User: The target is a chromo domain-containing protein from Mucor.
Target sequence: MYIPPELNYDSDEDSKLEAAREKLKAKYKDMRIEKVTRRFKNATGQVKYSVIWANNPIEEMVPSKALQDHKDWDLVEHFEYQQAIRAAKKDKIY
Starting nanobody, numbered sequentially along the chain: EVQLVESGGGLVQAGGSLRLSCVASGITISKTLLAWYRQPPGNERDWVATIYRGYTVYADSVKGRFTVSRDNAKNTLYLQMNSLEPEDTATYYCWDFKNDIWGQGTLVTVSS

Here is the predicted structure of the unmutated complex.
């Protein structure tokens, strides 16, 4: 099921959120994604992905906004496309 | 700055056709995941179709009647809507997954 992203923002909180995202982007910049396994959305509309990194067998929950410029972003897009296919098939199968 | 601008909505009789456009700026649409959604009056926004790298998937309610395409030279996403029904009446939105950006919407009204 697709849920539209949150459109509201607080301008002061937007500056803090941007700084936090930039720190996370720097943290993940040189890491390679092996697999995206799940999507989570919290009550405020923020999206995170469960990511398995190439050299780390433990899944990590990573904010979507920290991955949008990542070199392996196409794996997140592929995961989302597969979710859309599953949603369409569930309507037919159930 | 990333912007999506929908156009092509209007009033059409049942059985008719419309083509919606979504012109993108600030992104290159050729390799990104994009989607069409619609919001019927007084209802929640519903998924219509997703396009990803030349692959498409459609909601059952529009399959066979609606077609999504891209024109990379114009940086434009299209929604061709055929065999329109009154239940297709809605504001139609395009959505850029990567940047989480929506257009302003374009209203389609299908009269019986």
């Amino acid at each position: 099921m697709y849920i539209p992203p949150e459109l509201n923002y607080d301008s002061d909180e937007d500056s803090k959120l941007e700084a936090a995202r930039e720190k996370l982007k720097a943290k993940y910049k040189d890491m390679r994604i092996e697999k995206v396994t799940r999507r989570f959305k919290n009550a405020t509309g923020q999206v995170k992905y469960s990511v398995i990194w190439a050299n780390n067998p433990i899944e990590e929950m990573v904010p979507s906004k920290a991955l949008q410029d990542h070199k392996d972003w196409d794996l997140v897009e592929h995961f989302e496309y597969q979710q859309a296919i599953r949603a369409a098939k569930k309507d037919k199968i159930y | 700055e990333v912007q999506l601008v929908e156009s092509g909505g209007g009033l059409v009789q049942a059985g008719g056709s419309l083509r919606l456009s979504c012109v993108a700026s600030g992104i290159t649409i050729s390799k990104t995941l994009l989607a069409w959604y619609r919001q019927p009056p007084g209802n929640e926004r519903d998924w219509v179709a997703t396009i990803y790298r030349g692959y498409t998937v459609y909601a059952d309610s529009v399959k066979g009647r609606f077609t999504v395409s891209r024109d990379n030279a114009k940086n434009t996403l299209y929604l061709q809507m055929n065999s329109l029904e009154p239940e297709d009446t809605a504001t139609y939105y395009c959505w850029d997954f990567k940047n989480d950006i929506w257009g302003q919407g374009t209203l389609v009204t299908v009269s019986s």

Expert: All structures and effects on binding here are a model's predictions, plausible estimates that have not been measured.

User: What does Y52R+D100M do to the nanobody?

Expert: This mutant comes out behind in the prediction. In CDR2, Y52 hydrogen-bonds to the backbone of target D74 and lies against target E77, H78 and Y81, while D100 in CDR3 only grazes target K65. The mutant cannot be placed reliably, so its contacts are unknown. Losing the aromatic ring may hurt, but either edit could be responsible.

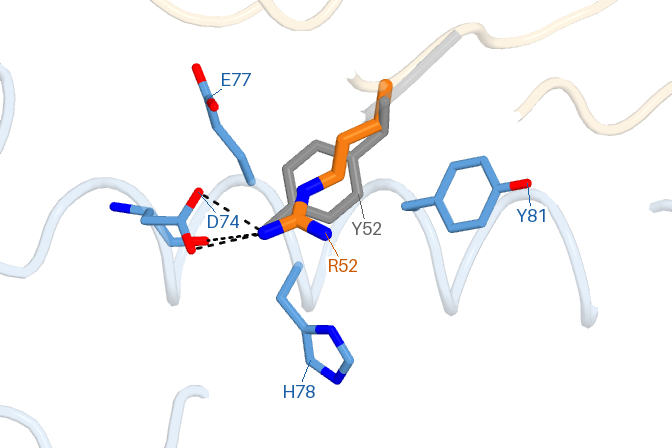
Y52R beside target D74, E77, H78 and Y81, with the old side chain gray, the new one orange and target residues blue. The close-ups each come from a single predicted structure, whose polar contacts are dashed; the text follows the consensus of the predictions, so the two can differ.

User: And D100Y on its own?

Expert: It is predicted to be severely damaging, and no dependable binding geometry emerges. The slight contact between D100 and target K65 does little to explain so large an effect. The negative charge or small size of aspartate may matter here. The starting nanobody remains the working design.

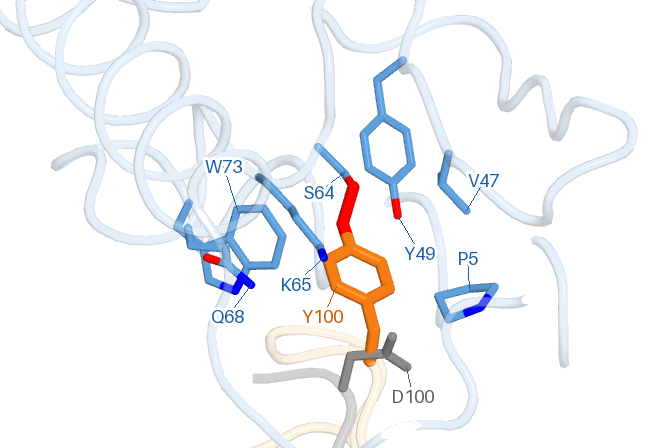
D100Y with target residues including Y49, K65, Q68 and W73.

User: What about K98R in CDR3?

Expert: The modelled interface improves, and this becomes the working design. Like lysine, arginine hydrogen-bonds to the backbone of target Q68, rests against Q68 and W73, and forms a salt bridge with D69. Binder N99 gains a hydrogen bond to Q68, while framework D60 loses touch with target K92. Arginine's broad, flat charged group may hold the same partners more effectively and help position its neighbor.

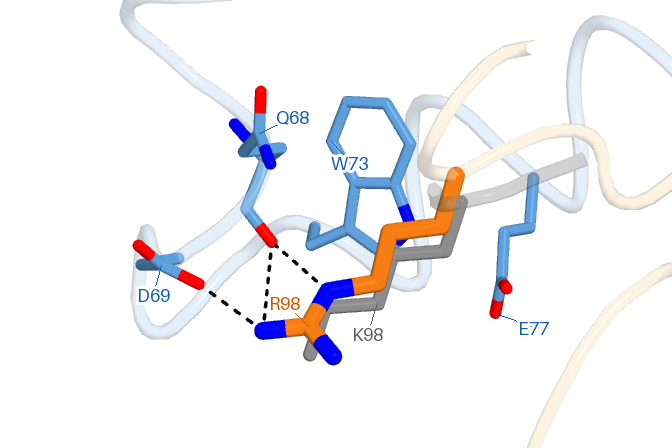
K98R near target Q68, D69, W73 and E77.

User: How does F97Y+N99M fare on either side of that arginine?

Expert: The pair is predicted to impair binding. Binder F97 nestles among target Y49, W73, V76, E77 and E80, and N99 supplies the hydrogen bond to Q68. Tyrosine adds a hydroxyl to a partly hydrophobic site, and methionine cannot reproduce asparagine's hydrogen bonding. Both are plausible costs, but the mutant's placement is too uncertain to show either.

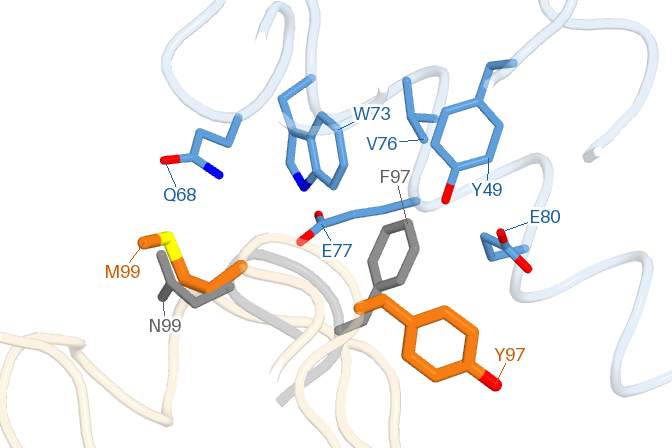
F97Y+N99M with target Y49, Q68, W73, V76, E77 and E80.

User: What happens with R98T?

Expert: The modelled interface deteriorates. Threonine still touches target W73 and makes hydrogen bonds to W73 and E77, but it gives up arginine's contacts with Q68 and D69. Binder N99 also loses its bond to Q68. A short, neutral side chain seems unable to span this site, so R98 stays.

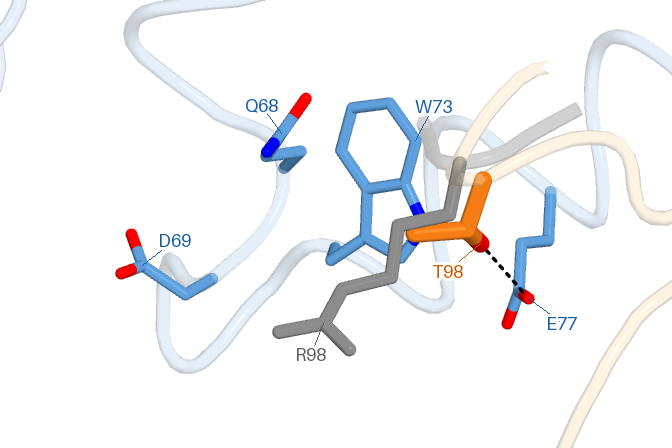
R98T among target Q68, D69, W73 and E77.

User: Back in CDR2, what does Y55K do?

Expert: It is predicted to be advantageous and joins K98R in the working design. Lysine leans on target Y81, as tyrosine does. The gains are nearby: binder T50 now touches Y81, and the backbone of binder T56 hydrogen-bonds to it. Replacing a rigid ring with a flexible chain may let the loop settle more closely around this target tyrosine.

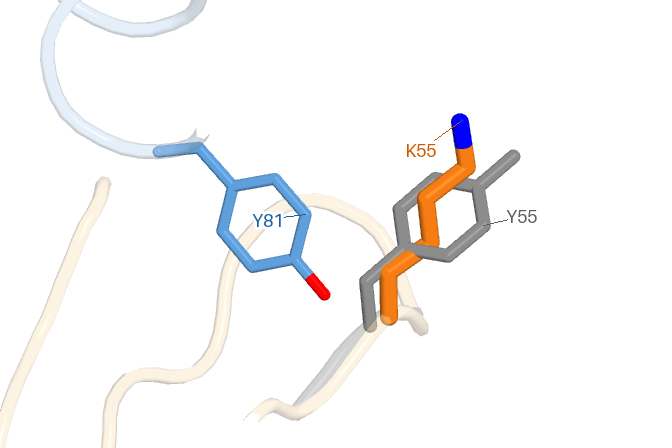
Y55K next to target Y81.

User: How about V57I+R98H?

Expert: This mutant falls far behind in the prediction, with no trustworthy bound arrangement. Binder V57 fits against Y81, A84 and I85 on a target helix, where isoleucine's extra carbon might crowd it. Histidine is shorter than R98 and mostly uncharged, making it an unlikely substitute at target Q68 and D69. The two effects cannot be separated.

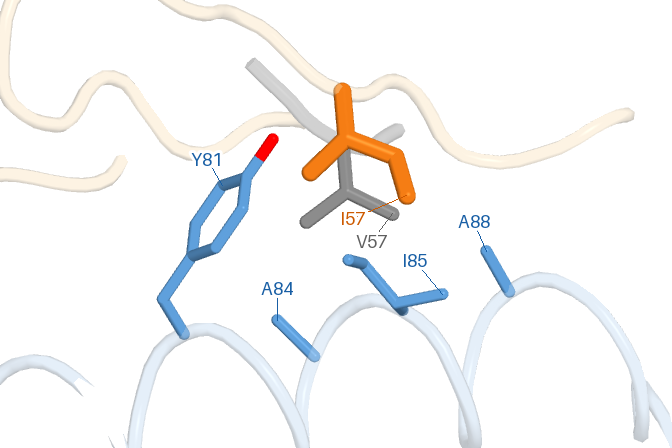
V57I facing target Y81, A84, I85 and A88.

User: What is the effect of F97W?

Expert: Tryptophan is predicted to impair binding sharply. The contacts of F97 with target Y49, W73, V76, E77 and E80 suggest a closely bounded pocket, and the double ring may simply be too large for it. That remains an inference, since the model finds no convincing way to seat the mutant.

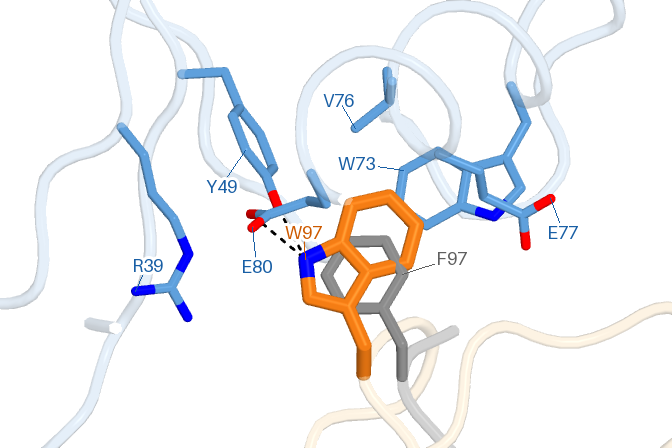
F97W with target R39, Y49, W73, V76, E77 and E80.

User: And T50I+F97K?

Expert: Together they are predicted to be damaging. K97 forms a salt bridge with target E80 and a hydrogen bond to Y49 and still touches W73, but loses phenylalanine's contacts with V76 and E77. In CDR2, I50 touches target A84, whereas threonine touches Y81.

Elsewhere, binder Y52 gains a hydrogen bond to target D74 and binder D100 a salt bridge with target K65. Binder W47 leaves target A88, and the T56 backbone bond to target Y81 disappears. The new polar contacts apparently do not repay these losses, though neither edit can be singled out.

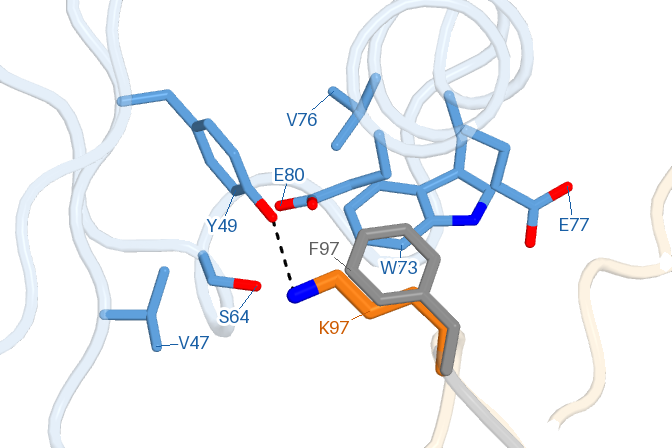
F97K with target residues including Y49, W73, V76, E77 and E80.

User: What does Y52W+K55E give?

Expert: This pair comes out ahead in the prediction, so the working design now carries W52, E55 and R98. Tryptophan keeps tyrosine's contacts with target E77, H78 and Y81, and trades the hydrogen bond to the D74 backbone for one to E77. Glutamate lies against Y81 just as lysine does. Framework W47 gains contact with target A84, while L33 in CDR1 loses its backbone hydrogen bond to target E77. The larger ring may cover the helix better, but this comparison does not isolate it.

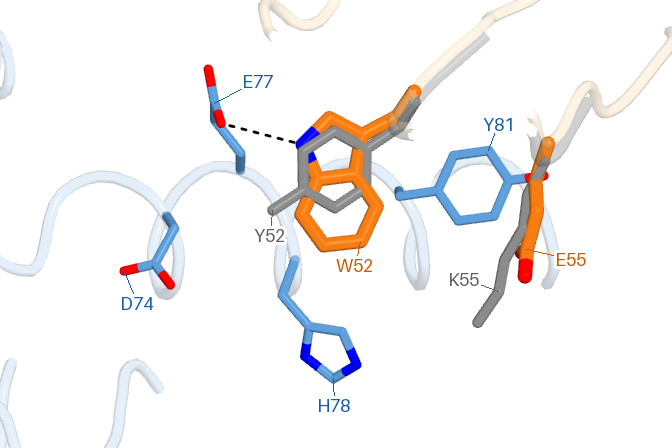
Y52W+K55E alongside target D74, E77, H78 and Y81.

User: What about F97L?

Expert: Leucine is predicted to be tolerated, with no clear gain, so F97 stays. It keeps the contacts with target W73, E77 and E80 but misses Y49 and V76, and binder R98 loses its salt bridge with target D69. Those losses cost surprisingly little. The pocket seems to accept a medium-sized hydrophobic side chain, aromatic or not.

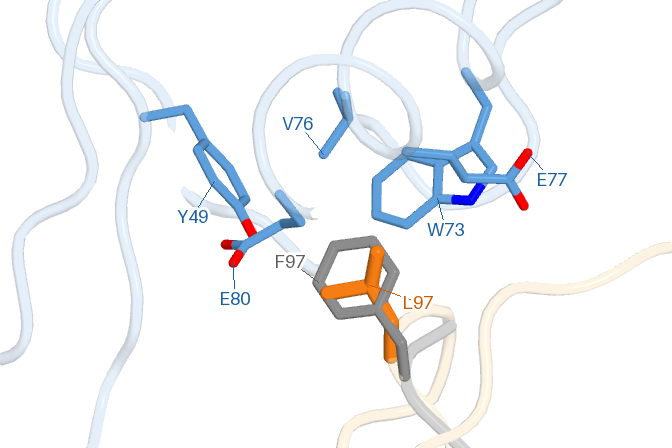
F97L among target Y49, W73, V76, E77 and E80.

User: Does R53K in CDR2 change anything?

Expert: Predicted binding is essentially unchanged, and the working design keeps arginine. R53 forms a salt bridge with target D74, whereas lysine finds no lasting partner. Binder L33 regains its backbone hydrogen bond to target E77. Either that compensates or the salt bridge contributes little.

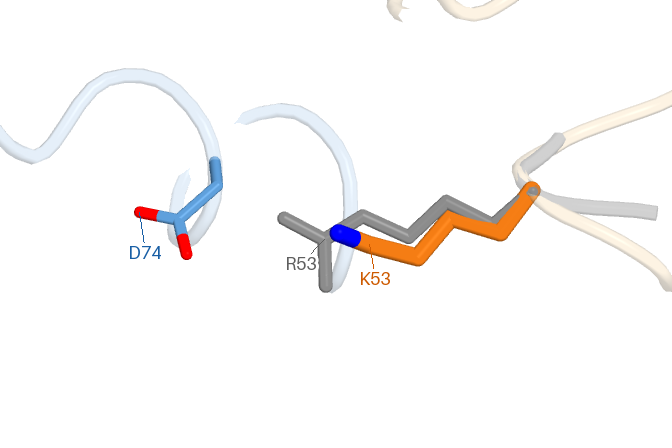
R53K near target D74.

User: How does R98N do?

Expert: The modelled interface deteriorates markedly. Asparagine touches and hydrogen-bonds to target W73 and E77, and its own backbone bonds to Q68. However, arginine's salt bridge with D69 and its snug contact with Q68 are gone, as is the bond from binder N99 to Q68. As with threonine, new local hydrogen bonds do not seem to replace a long, positive side chain.

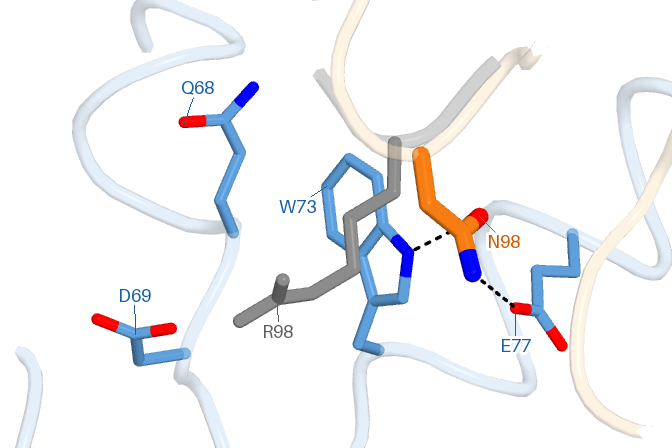
R98N with target Q68, D69, W73 and E77.

User: What happens with T56P?

Expert: It comes out about level in the prediction and is not carried forward. Proline only brushes target Y81 and lacks threonine's backbone hydrogen bond to it, but the backbone of binder E55 takes over that role. Binder L33 recovers its bond to target E77, while binder T50 and V57 lose contact with target Y81 and A84, respectively. The loop appears able to adjust at little net cost.

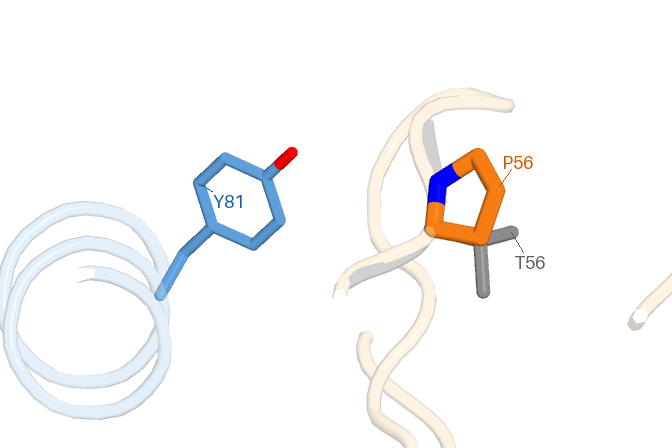
T56P beside target Y81.

User: And T56D?

Expert: Aspartate is also predicted to be tolerated without benefit, so T56 remains. The hydrogen bond to target Y81 persists. Because it comes from the binder's backbone, the side chain probably matters little.

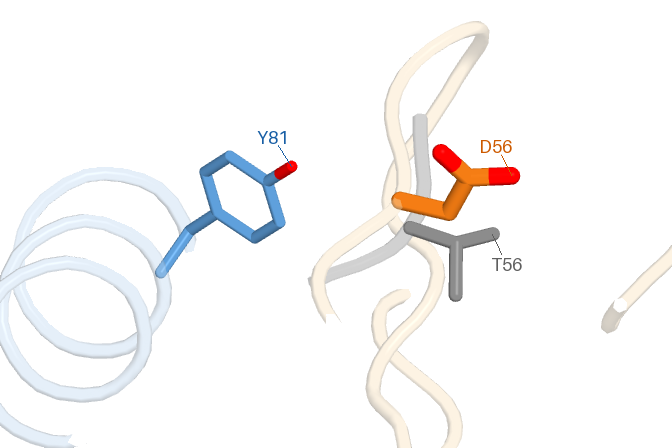
T56D next to target Y81.

User: What does R53K+E55K do?

Expert: The modelled interface holds roughly steady, and the working design is unchanged. Here K53 preserves the salt bridge with target D74, and K55 rests against target Y81 as glutamate does. Since R53K alone is also neutral, the charge at binder position 55 appears unimportant. That hints that tryptophan accounts for the gain from Y52W+K55E.

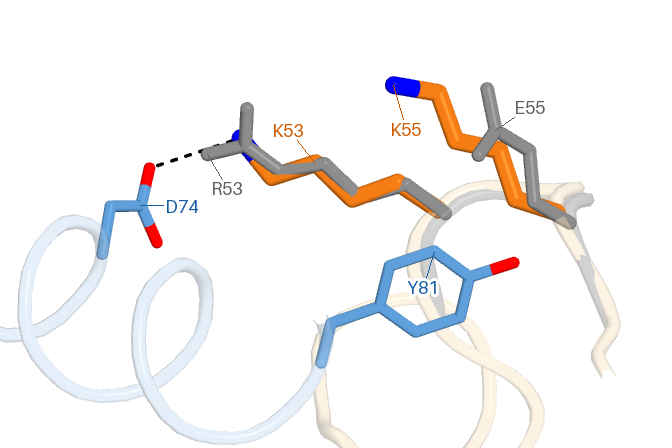
R53K+E55K with target D74 and Y81.

User: How about V57N+N99H?

Expert: This combination is predicted to be very damaging, and its position on the target is unresolved. Asparagine puts a polar group where binder V57 meets the largely hydrophobic surface of target Y81, A84 and I85. Histidine may also disturb the hydrogen bond from binder N99 to target Q68. Either or both could account for the drop.

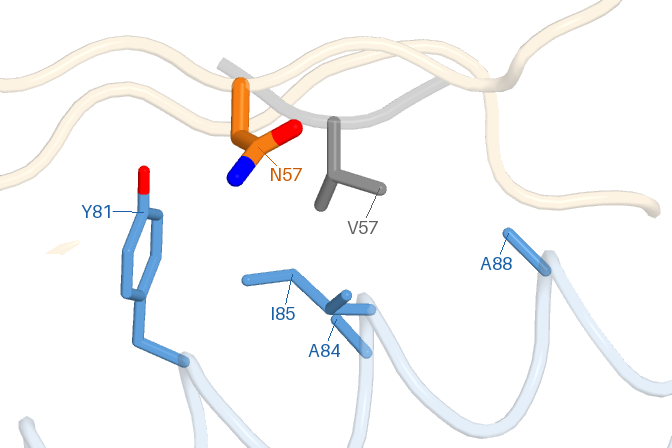
V57N facing target Y81, A84, I85 and A88.

User: What about Y58D?

Expert: It makes little difference in the prediction and is not kept. Tyrosine and aspartate alike only skim target A88, so this CDR2 position seems peripheral to the interface.

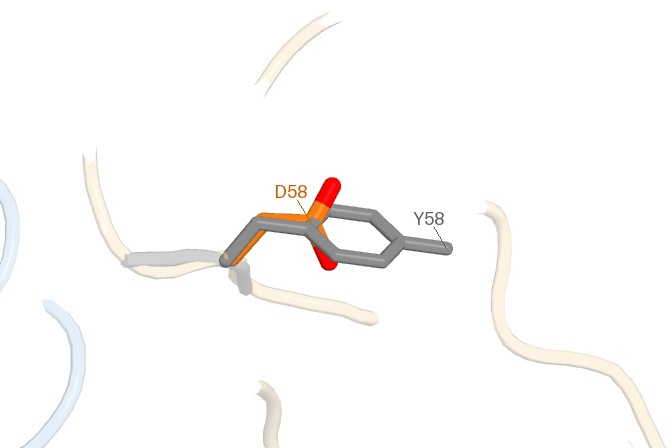
Y58D, with no target residue close enough to be drawn.

User: Which design is best overall, and what does this target want from a binder?

Expert: The best is the working design, Y52W+Y55E+K98R relative to the start. It comes out far ahead of the starting nanobody in the prediction, although its modelled interface is only moderately confident.

Final sequence: EVQLVESGGGLVQAGGSLRLSCVASGITISKTLLAWYRQPPGNERDWVATIWRGETVYADSVKGRFTVSRDNAKNTLYLQMNSLEPEDTATYYCWDFRNDIWGQGTLVTVSS

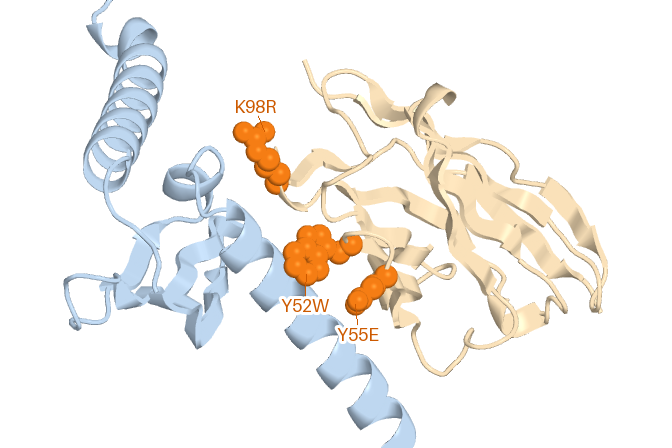
The final complex, with the target pale blue, the binder pale orange and side chains that differ from the start shown as orange spheres.

In CDR3, the predictions favor a long, positive side chain at 98, preferably arginine, reaching target Q68, D69 and W73, with binder N99 hydrogen-bonding to Q68. Position 97 suits phenylalanine or leucine against target W73, E77 and E80.

Along the target helix from E77 to A88, they favor a large aromatic at binder 52 and a flexible lysine or glutamate over tyrosine at 55. Binder L33, W47, T50 and V57 complete this surface, and the CDR2 backbone bonds to target Y81. Positions 56 and 58 accept the changes tried, and 53 takes arginine or lysine.

The predictions argue against tryptophan at 97, short neutral residues at 98 and tyrosine at 100. Arginine at 52, tyrosine or lysine at 97, and changes at 50, 57 or 99 also warrant caution, although they appear only in paired edits. Extra hydrogen bonds or salt bridges do not by themselves improve predicted binding when close-fitting contacts are lost.